# Editing a nanobody against a bacterial transporter

The target is a bacterial transporter, or possibly one domain of it: MSYLVATVKQIESCENLHIVAFDYRGQTLRMMSLDLADAIAIGTKVKLTIKPSHIALAKNFEGELSCSNQLQTTIVSITNGELLSAIKLDFLGTLLESIVTLSSSQRMDLRVGEEIVALIKASELSIDEVIND

The starting nanobody, numbered sequentially rather than by an antibody scheme: QVQLVESGGALVQPGGSLRLSCAASGFTVSKQDMRWYRQAPGKEREWVAGMLSDRGYTSYEDSVKGRFTISRDDARNTVYLQMNSLKPEDTAVYYCNVDIFRSYWGQGTQVTVSS

This is the structural model for those sequences.
């Protein structure tokens, strides 16, 4: 699991659907939630979490993508297994992990030190806990 | 083409103030998350302050909160960093940053705080 500590900056609601915007070091992050705890308000500090298999990677791309979270990262390490590749990413001083198929990693010619965009849908980002104090 | 040009760095005494400017071209600053970084000699570059595109919400690294203020002039397409109560540990090259499917940086502007 990858996690980030971020601050709630905006909440938009329609019935039980909430689109929450966070700040992490000058980067907007967006989360879609169908049940937002009452404790979550503007200014709340939270631990955000995402599964490594839900982080897609884009390299040398120009255009538009529907993923709300497009995070500029640098590849720190690549660990290859028989079927999977684990890619560790530096995102604004925090480590994230993306797990892709080995064939995708090889096709993209991923290399340590490269800049790469991490893609996360708003529906795949979630709050693990509220950070009090 | 995306360009960022920082200016306003100077030598100042502790307790002094400076205002840094980041003139942007090739994109609209109000439509992007904008950030200031700094790099002290022998250290890695560190995030200092950010301003989100939507509604201009701001955030700061803990050591500069209350002393530094990021702001934006949309008409001039320029981002600012007002630095007050400067300390020797604020000595660094300051960089403006935007990410539009790749990272763009300015050349940096040197801030030196020395008595």
């Amino acid at each position: 699991m990858s996690y980030l500590v971020a601050t709630v900056k905006q909440i938009e609601s329609c019935e039980n659907l909430h689109i929450v915007a966070f700040d992490y070091r000058g980067q907007t992050l967006r989360m879609m939630s169908l049940d937002l705890a009452d404790a979550i308000a503007i200014g709340t500090k939270v631990k955000l979490t995402i599964k490594p298999s839900h982080i897609a990677l884009a390299k040398n791309f120009e255009g538009e993508l529907s993923c709300s979270n497009q995070l500029q990262t640098t590849i720190v390490s690549i660990t290859n297994g028989e079927l999977l590749s684990a890619i560790k990413l530096d995102f604004l001083g925090t480590l994230l992990e993306s797990i892709v198929t080995l064939s995708s990693s090889q096709r993209m010619d991923l290399r340590v030190g490269e800049e790469i965009v991490a893609l996360i849908k708003a529906s795949e980002l979630s709050i693990d806990e509220v950070i009090n104090d | 083409q995306v360009q960022l040009v920082e200016s306003g760095g100077a030598l100042v005494q502790p307790g002094g103030s400076l205002r840094l400017s980041c003139a942007a071209s090739g994109f609209t600053v109000s439509k992007q998350d904008m950030r200031w970084y700094r790099q002290a000699p022998g250290k890695e570059r560190e995030w200092v302050a950010g301003m989100l595109s939507d509604r201009g919400y701001t955030s700061y690294e803990d050591s500069v909160k209350g002393r530094f203020t990021i702001s934006r002039d949309d008409a001039r397409n320029t981002v600012y960093l007002q630095m007050n109560s400067l300390k020797p540990e604020d000595t660094a090259v300051y960089y403006c940053n935007v990410d539009i499917f790749r990272s763009y940086w300015g050349q940096g502007t040197q801030v030196t705080v020395s008595s």

All structures and effects on binding described here come from computational prediction, not measurement.

Trial 1. D33H with S103Y is predicted to impair binding relative to the starting design, which remains the reference. The binder's Asp33, in CDR1, hydrogen-bonds to both the backbone and side chain of target Thr28, while Ser103 in CDR3 only grazes the target. Histidine may disrupt those bonds, but the variant cannot be placed reliably, and either edit could be responsible.

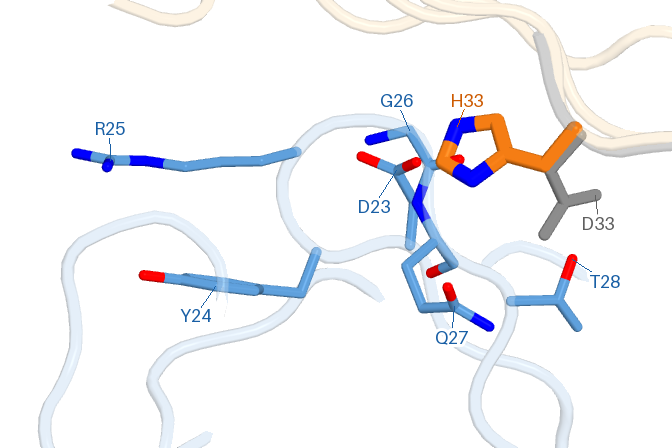
D33H overlaid on the reference pose, with the old side chain gray, the new one orange and target residues Asp23 to Thr28 blue. Only one of the repeated predictions is pictured each time, with dashes for its possible hydrogen bonds; the text counts only contacts that most of the models share.

Trial 2. Two CDR2 edits, R55E and Y57W, are predicted to improve binding, and both enter the reference. Tyr57 rested against target Lys9 alone, whereas tryptophan also reaches Asp23 and Ile42. Position 55 gives up a glancing contact with target Gln10, and the binder's Phe101 loses some packing. The broader ring plausibly supplies the gain, though it is not tested alone.

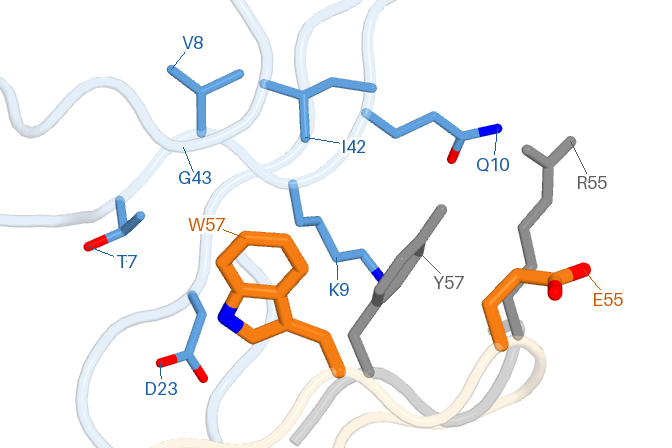
R55E and Y57W with target Lys9, Gln10, Asp23 and Ile42.

Trial 3. Pairing D33N with S59G is predicted to impair binding severely. Asparagine removes the charge beside target Thr28, and glycine removes the CDR2 hydroxyl that bonds to target Asp23. With no dependable pose, the two losses cannot be weighed separately.

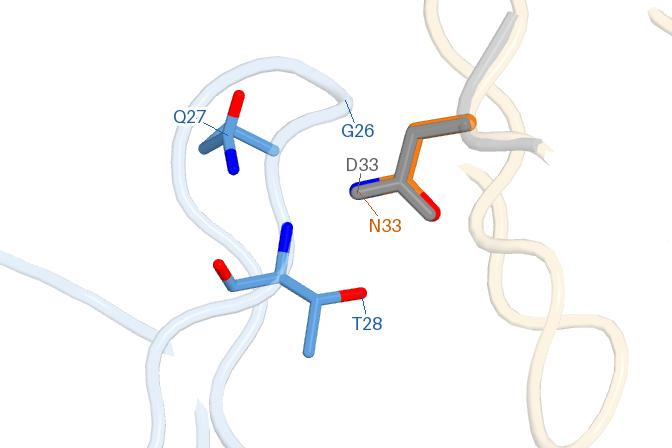
D33N overlaid on the reference pose beside target Gly26, Gln27 and Thr28.

Trial 4. D33G and S103G together are predicted to impair binding sharply. The variant's placement is uncertain, but glycine has no side chain to bond with target Thr28. Two new glycines may also make the binder's loops floppier.

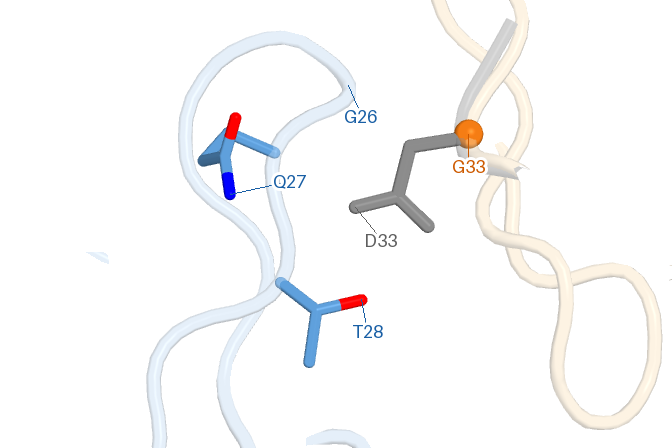
D33G superimposed on the reference pose, with target Gly26 to Thr28.

Trial 5. On its own, L52S is predicted to impair binding. The CDR2 leucine lies across target Lys9, Asp23, Gly26, Gln27 and Thr28, whereas serine offers just a hydrogen bond to Lys9. The binder's Ser59 gains a bond to the target's Gly26 backbone, but its Arg35 stops packing there. The new bonds apparently cannot repay the lost packing.

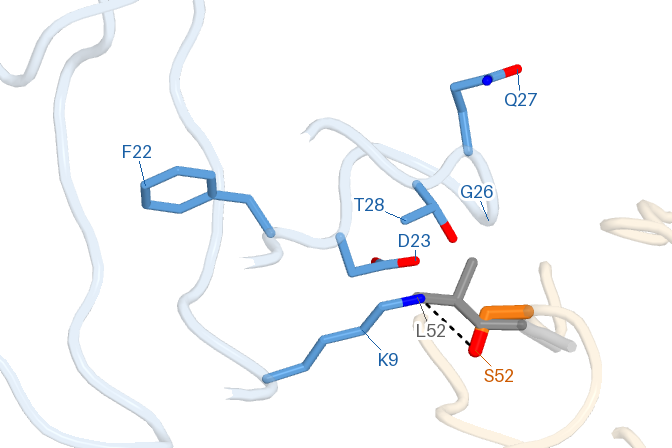
L52S among target Lys9, Asp23 and Gly26 to Thr28.

Trial 6. R35E plus F101Y is predicted to impair binding greatly. In the reference, Arg35 of CDR1 donates a hydrogen bond to the backbone of target Gly26, which glutamate cannot do. Phe101 in CDR3 only brushes the target around Gln70. The charge reversal is a reasonable suspect, although no reliable pose confirms it.

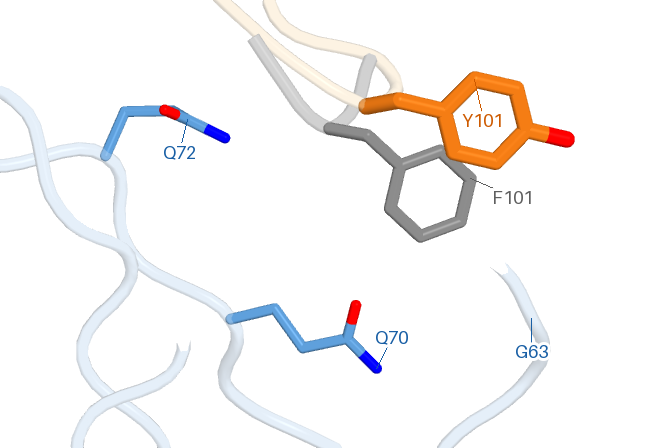
F101Y overlaid on the reference pose near target Gly63, Gln70 and Gln72.

Trial 7. Combining D33Y and L52F is predicted to impair binding heavily. Both original side chains sit against target Gly26 and Gln27, so two aromatic rings may crowd that patch. This remains an inference, since the variant finds no convincing placement.

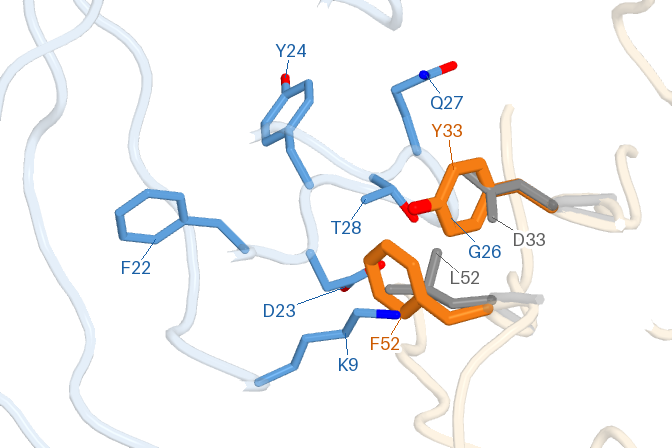
D33Y and L52F on the reference pose, with target Lys9, Asp23, Gln27 and Thr28.

Trial 8. In CDR3, D99F and F101W are predicted to improve binding greatly, making this the new reference. Asp99 touched target Gln72, while phenylalanine spreads over Gln70, Gln72 and Val117. Trp101 settles against target Glu62. The binder's framework Tyr37 now meets target Leu92, and its Ser103 packs against target Gln72 and bonds to it through the serine's backbone. Burying more nonpolar surface probably helps, but the credit belongs to the pair.

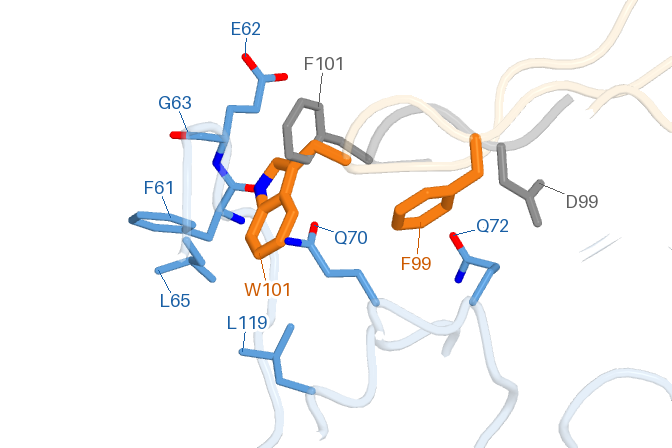
D99F and F101W with target Phe61, Glu62, Gln70 and Gln72.

Trial 9. Applied to this reference, L52S is predicted to impair binding strongly. Serine bonds to target Lys9 but gives up leucine's contacts with Asp23 and Gln27. The binder's Arg35 switches from target Gly26 to Gln27, and its Tyr37 leaves target Leu92, suggesting that leucine helps seat the wider interface.

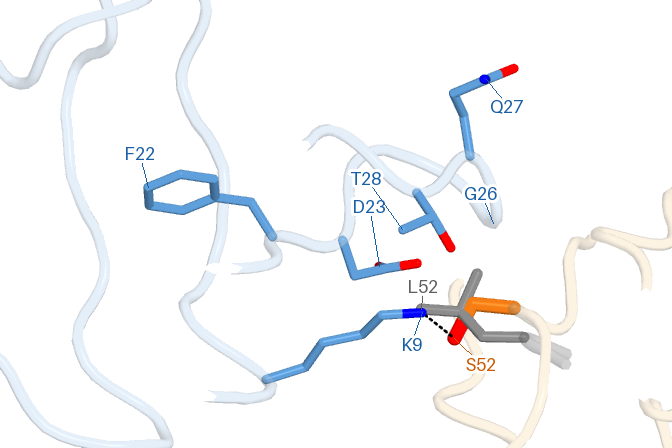
L52S beside target Lys9, Asp23, Gly26 and Gln27.

Trial 10. R35N with F99Y is predicted to impair binding severely. Asparagine is probably too short to reach the target's Gly26 backbone, and tyrosine adds a polar hydroxyl to the ring lying against target Val117. No trustworthy pose emerges to show which matters more.

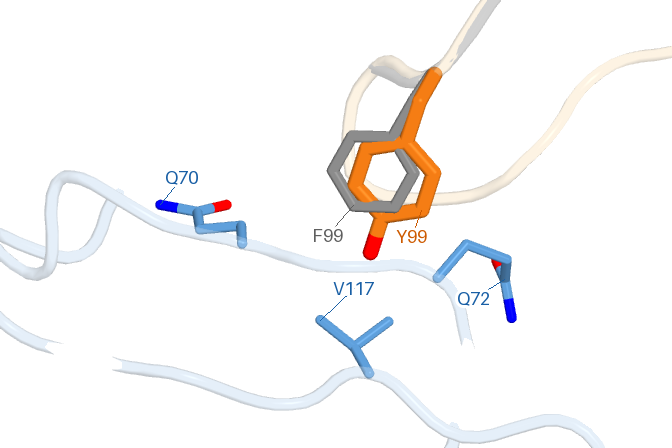
F99Y superimposed on the reference pose by target Gln70, Gln72 and Val117.

Trial 11. Together, D33E and F99M are predicted to impair binding by a wide margin. Glutamate keeps the charge, but its extra carbon may misalign the bonds to target Thr28. Methionine lacks the flat face that covered target Gln70, Gln72 and Val117. Both explanations are tentative because the modelled complex is uncertain.

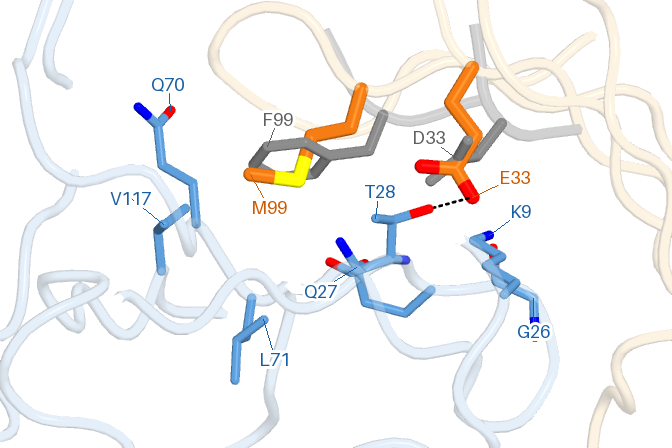
D33E and F99M with target Gln27, Thr28, Gln70 and Val117.

Trial 12. L52N and R102T are predicted to impair binding sharply. Asn52 hydrogen-bonds to target Lys9 and Asp23, yet the binder's Arg35 and Tyr37 lose their usual partners, just as in trial 9. In CDR3, position 102 trades a salt bridge with target Glu62 for a hydrogen bond to Glu115. Even a new salt bridge from binder Asp54 to target Arg30 does not appear to compensate.

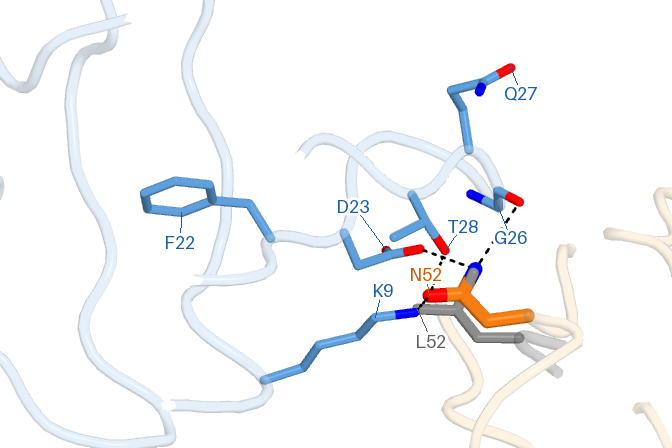
L52N among target Lys9, Asp23, Gly26 and Gln27.

Trial 13. The single edit S59E is predicted to impair binding greatly. Serine's hydroxyl bonded to target Asp23, and glutamate replaces it with a longer, negatively charged group. Repulsion and crowding are likely causes, though the variant has no reliable pose.

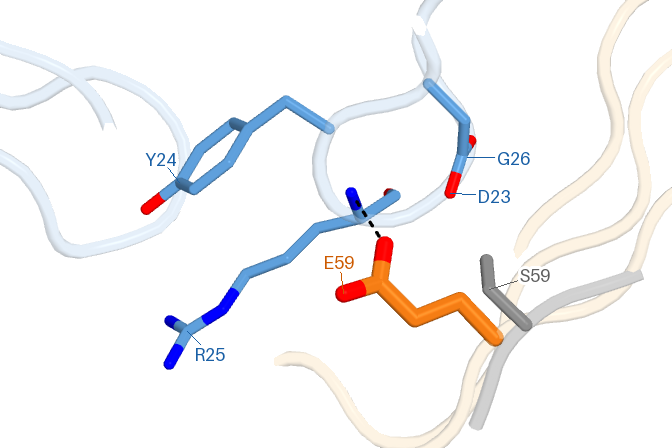
S59E with target Asp23, Tyr24, Arg25 and Gly26.

Trial 14. S53I with S59D, both in CDR2, is predicted to impair binding strongly. Ser53 skimmed target Lys9, and isoleucine finds no stable contact. Asp59 packs against target Arg25 and bonds to its backbone, but brings a negative charge close to Asp23, serine's former partner.

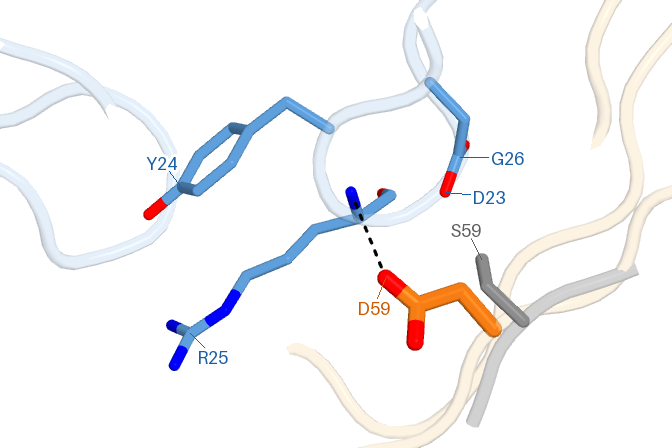
S59D beside target Asp23 to Gly26.

Trial 15. S59D alone is predicted to impair binding. It again exchanges the bond to target Asp23 for one to the Arg25 backbone, leaving two acids close together. As with glutamate, repulsion fits the result. The loss is smaller than in trial 14, which suggests that S53I carried a further cost.

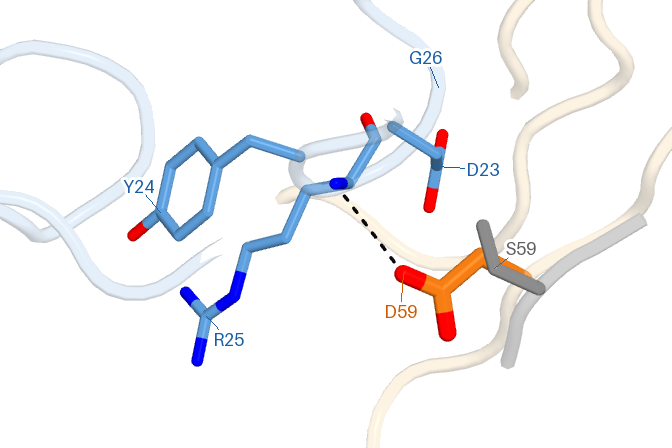
S59D with target Asp23, Tyr24, Arg25 and Gly26.

Trial 16. W101K is predicted to improve binding and joins the reference. Tryptophan leaned on target Glu62, whereas lysine forms a salt bridge with Glu64. A flexible, positive side chain seems to suit this acidic target loop better than a large ring does.

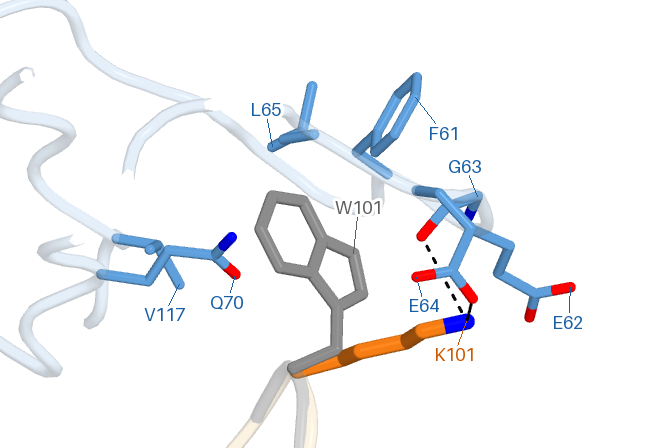
W101K near target Phe61, Glu62, Gly63 and Glu64.

Trial 17. With Lys101 in place, L52S is predicted to impair binding severely. Serine and the backbone of binder Ser53 both bond to target Lys9, but the binder's Arg35 again leaves target Gly26 and its Tyr37 parts from target Leu92. Extra hydrogen bonds once more seem a poor substitute for leucine's shape.

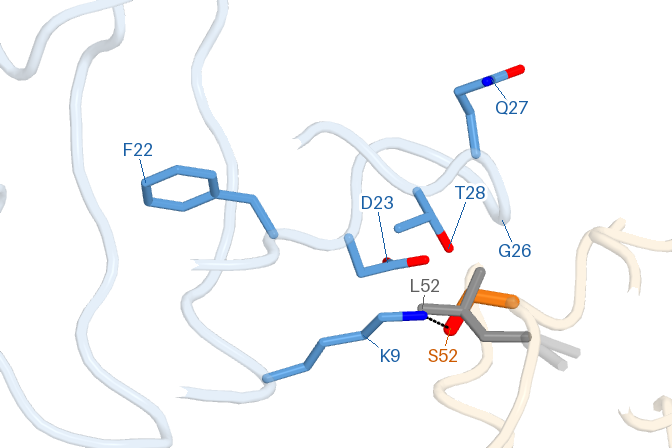
L52S with target Lys9, Phe22, Asp23 and Gly26 to Thr28.

The best design carries R55E, Y57W, D99F and F101K, the last by way of tryptophan. Together these edits are predicted to improve binding greatly over the start, and the interface is modelled with confidence.

Its sequence is: QVQLVESGGALVQPGGSLRLSCAASGFTVSKQDMRWYRQAPGKEREWVAGMLSDEGWTSYEDSVKGRFTISRDDARNTVYLQMNSLKPEDTAVYYCNVFIKRSYWGQGTQVTVSS

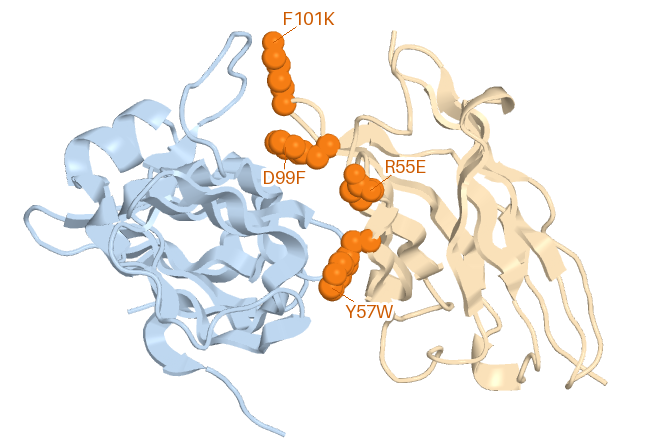
The final complex, with the target pale blue, the binder pale orange and side chains that differ from the start as orange spheres.

The predictions favor a binder that grips the target's Asp23 to Thr28 stretch with well-placed hydrogen bonds. The binder's Asp33 holds Thr28, its Arg35 and framework Trp47 hold the backbone at Gly26 and Arg25, and its small, neutral Ser59 pairs with Asp23. Every variant that changes position 33 or 35 fares worse, although each also carries a second edit.

Around those bonds, the predictions favor nonpolar packing and complementary charge. That means leucine at 52, a broad aromatic at 57 reaching target Lys9 and Ile42, and phenylalanine at 99 over target Gln70, Gln72 and Val117, supported by the binder's Tyr37 and Ser103. At 101, they prefer a lysine facing target Glu64. The clearest things to avoid are a small polar residue at 52 and an acid at 59, even when these make new hydrogen bonds.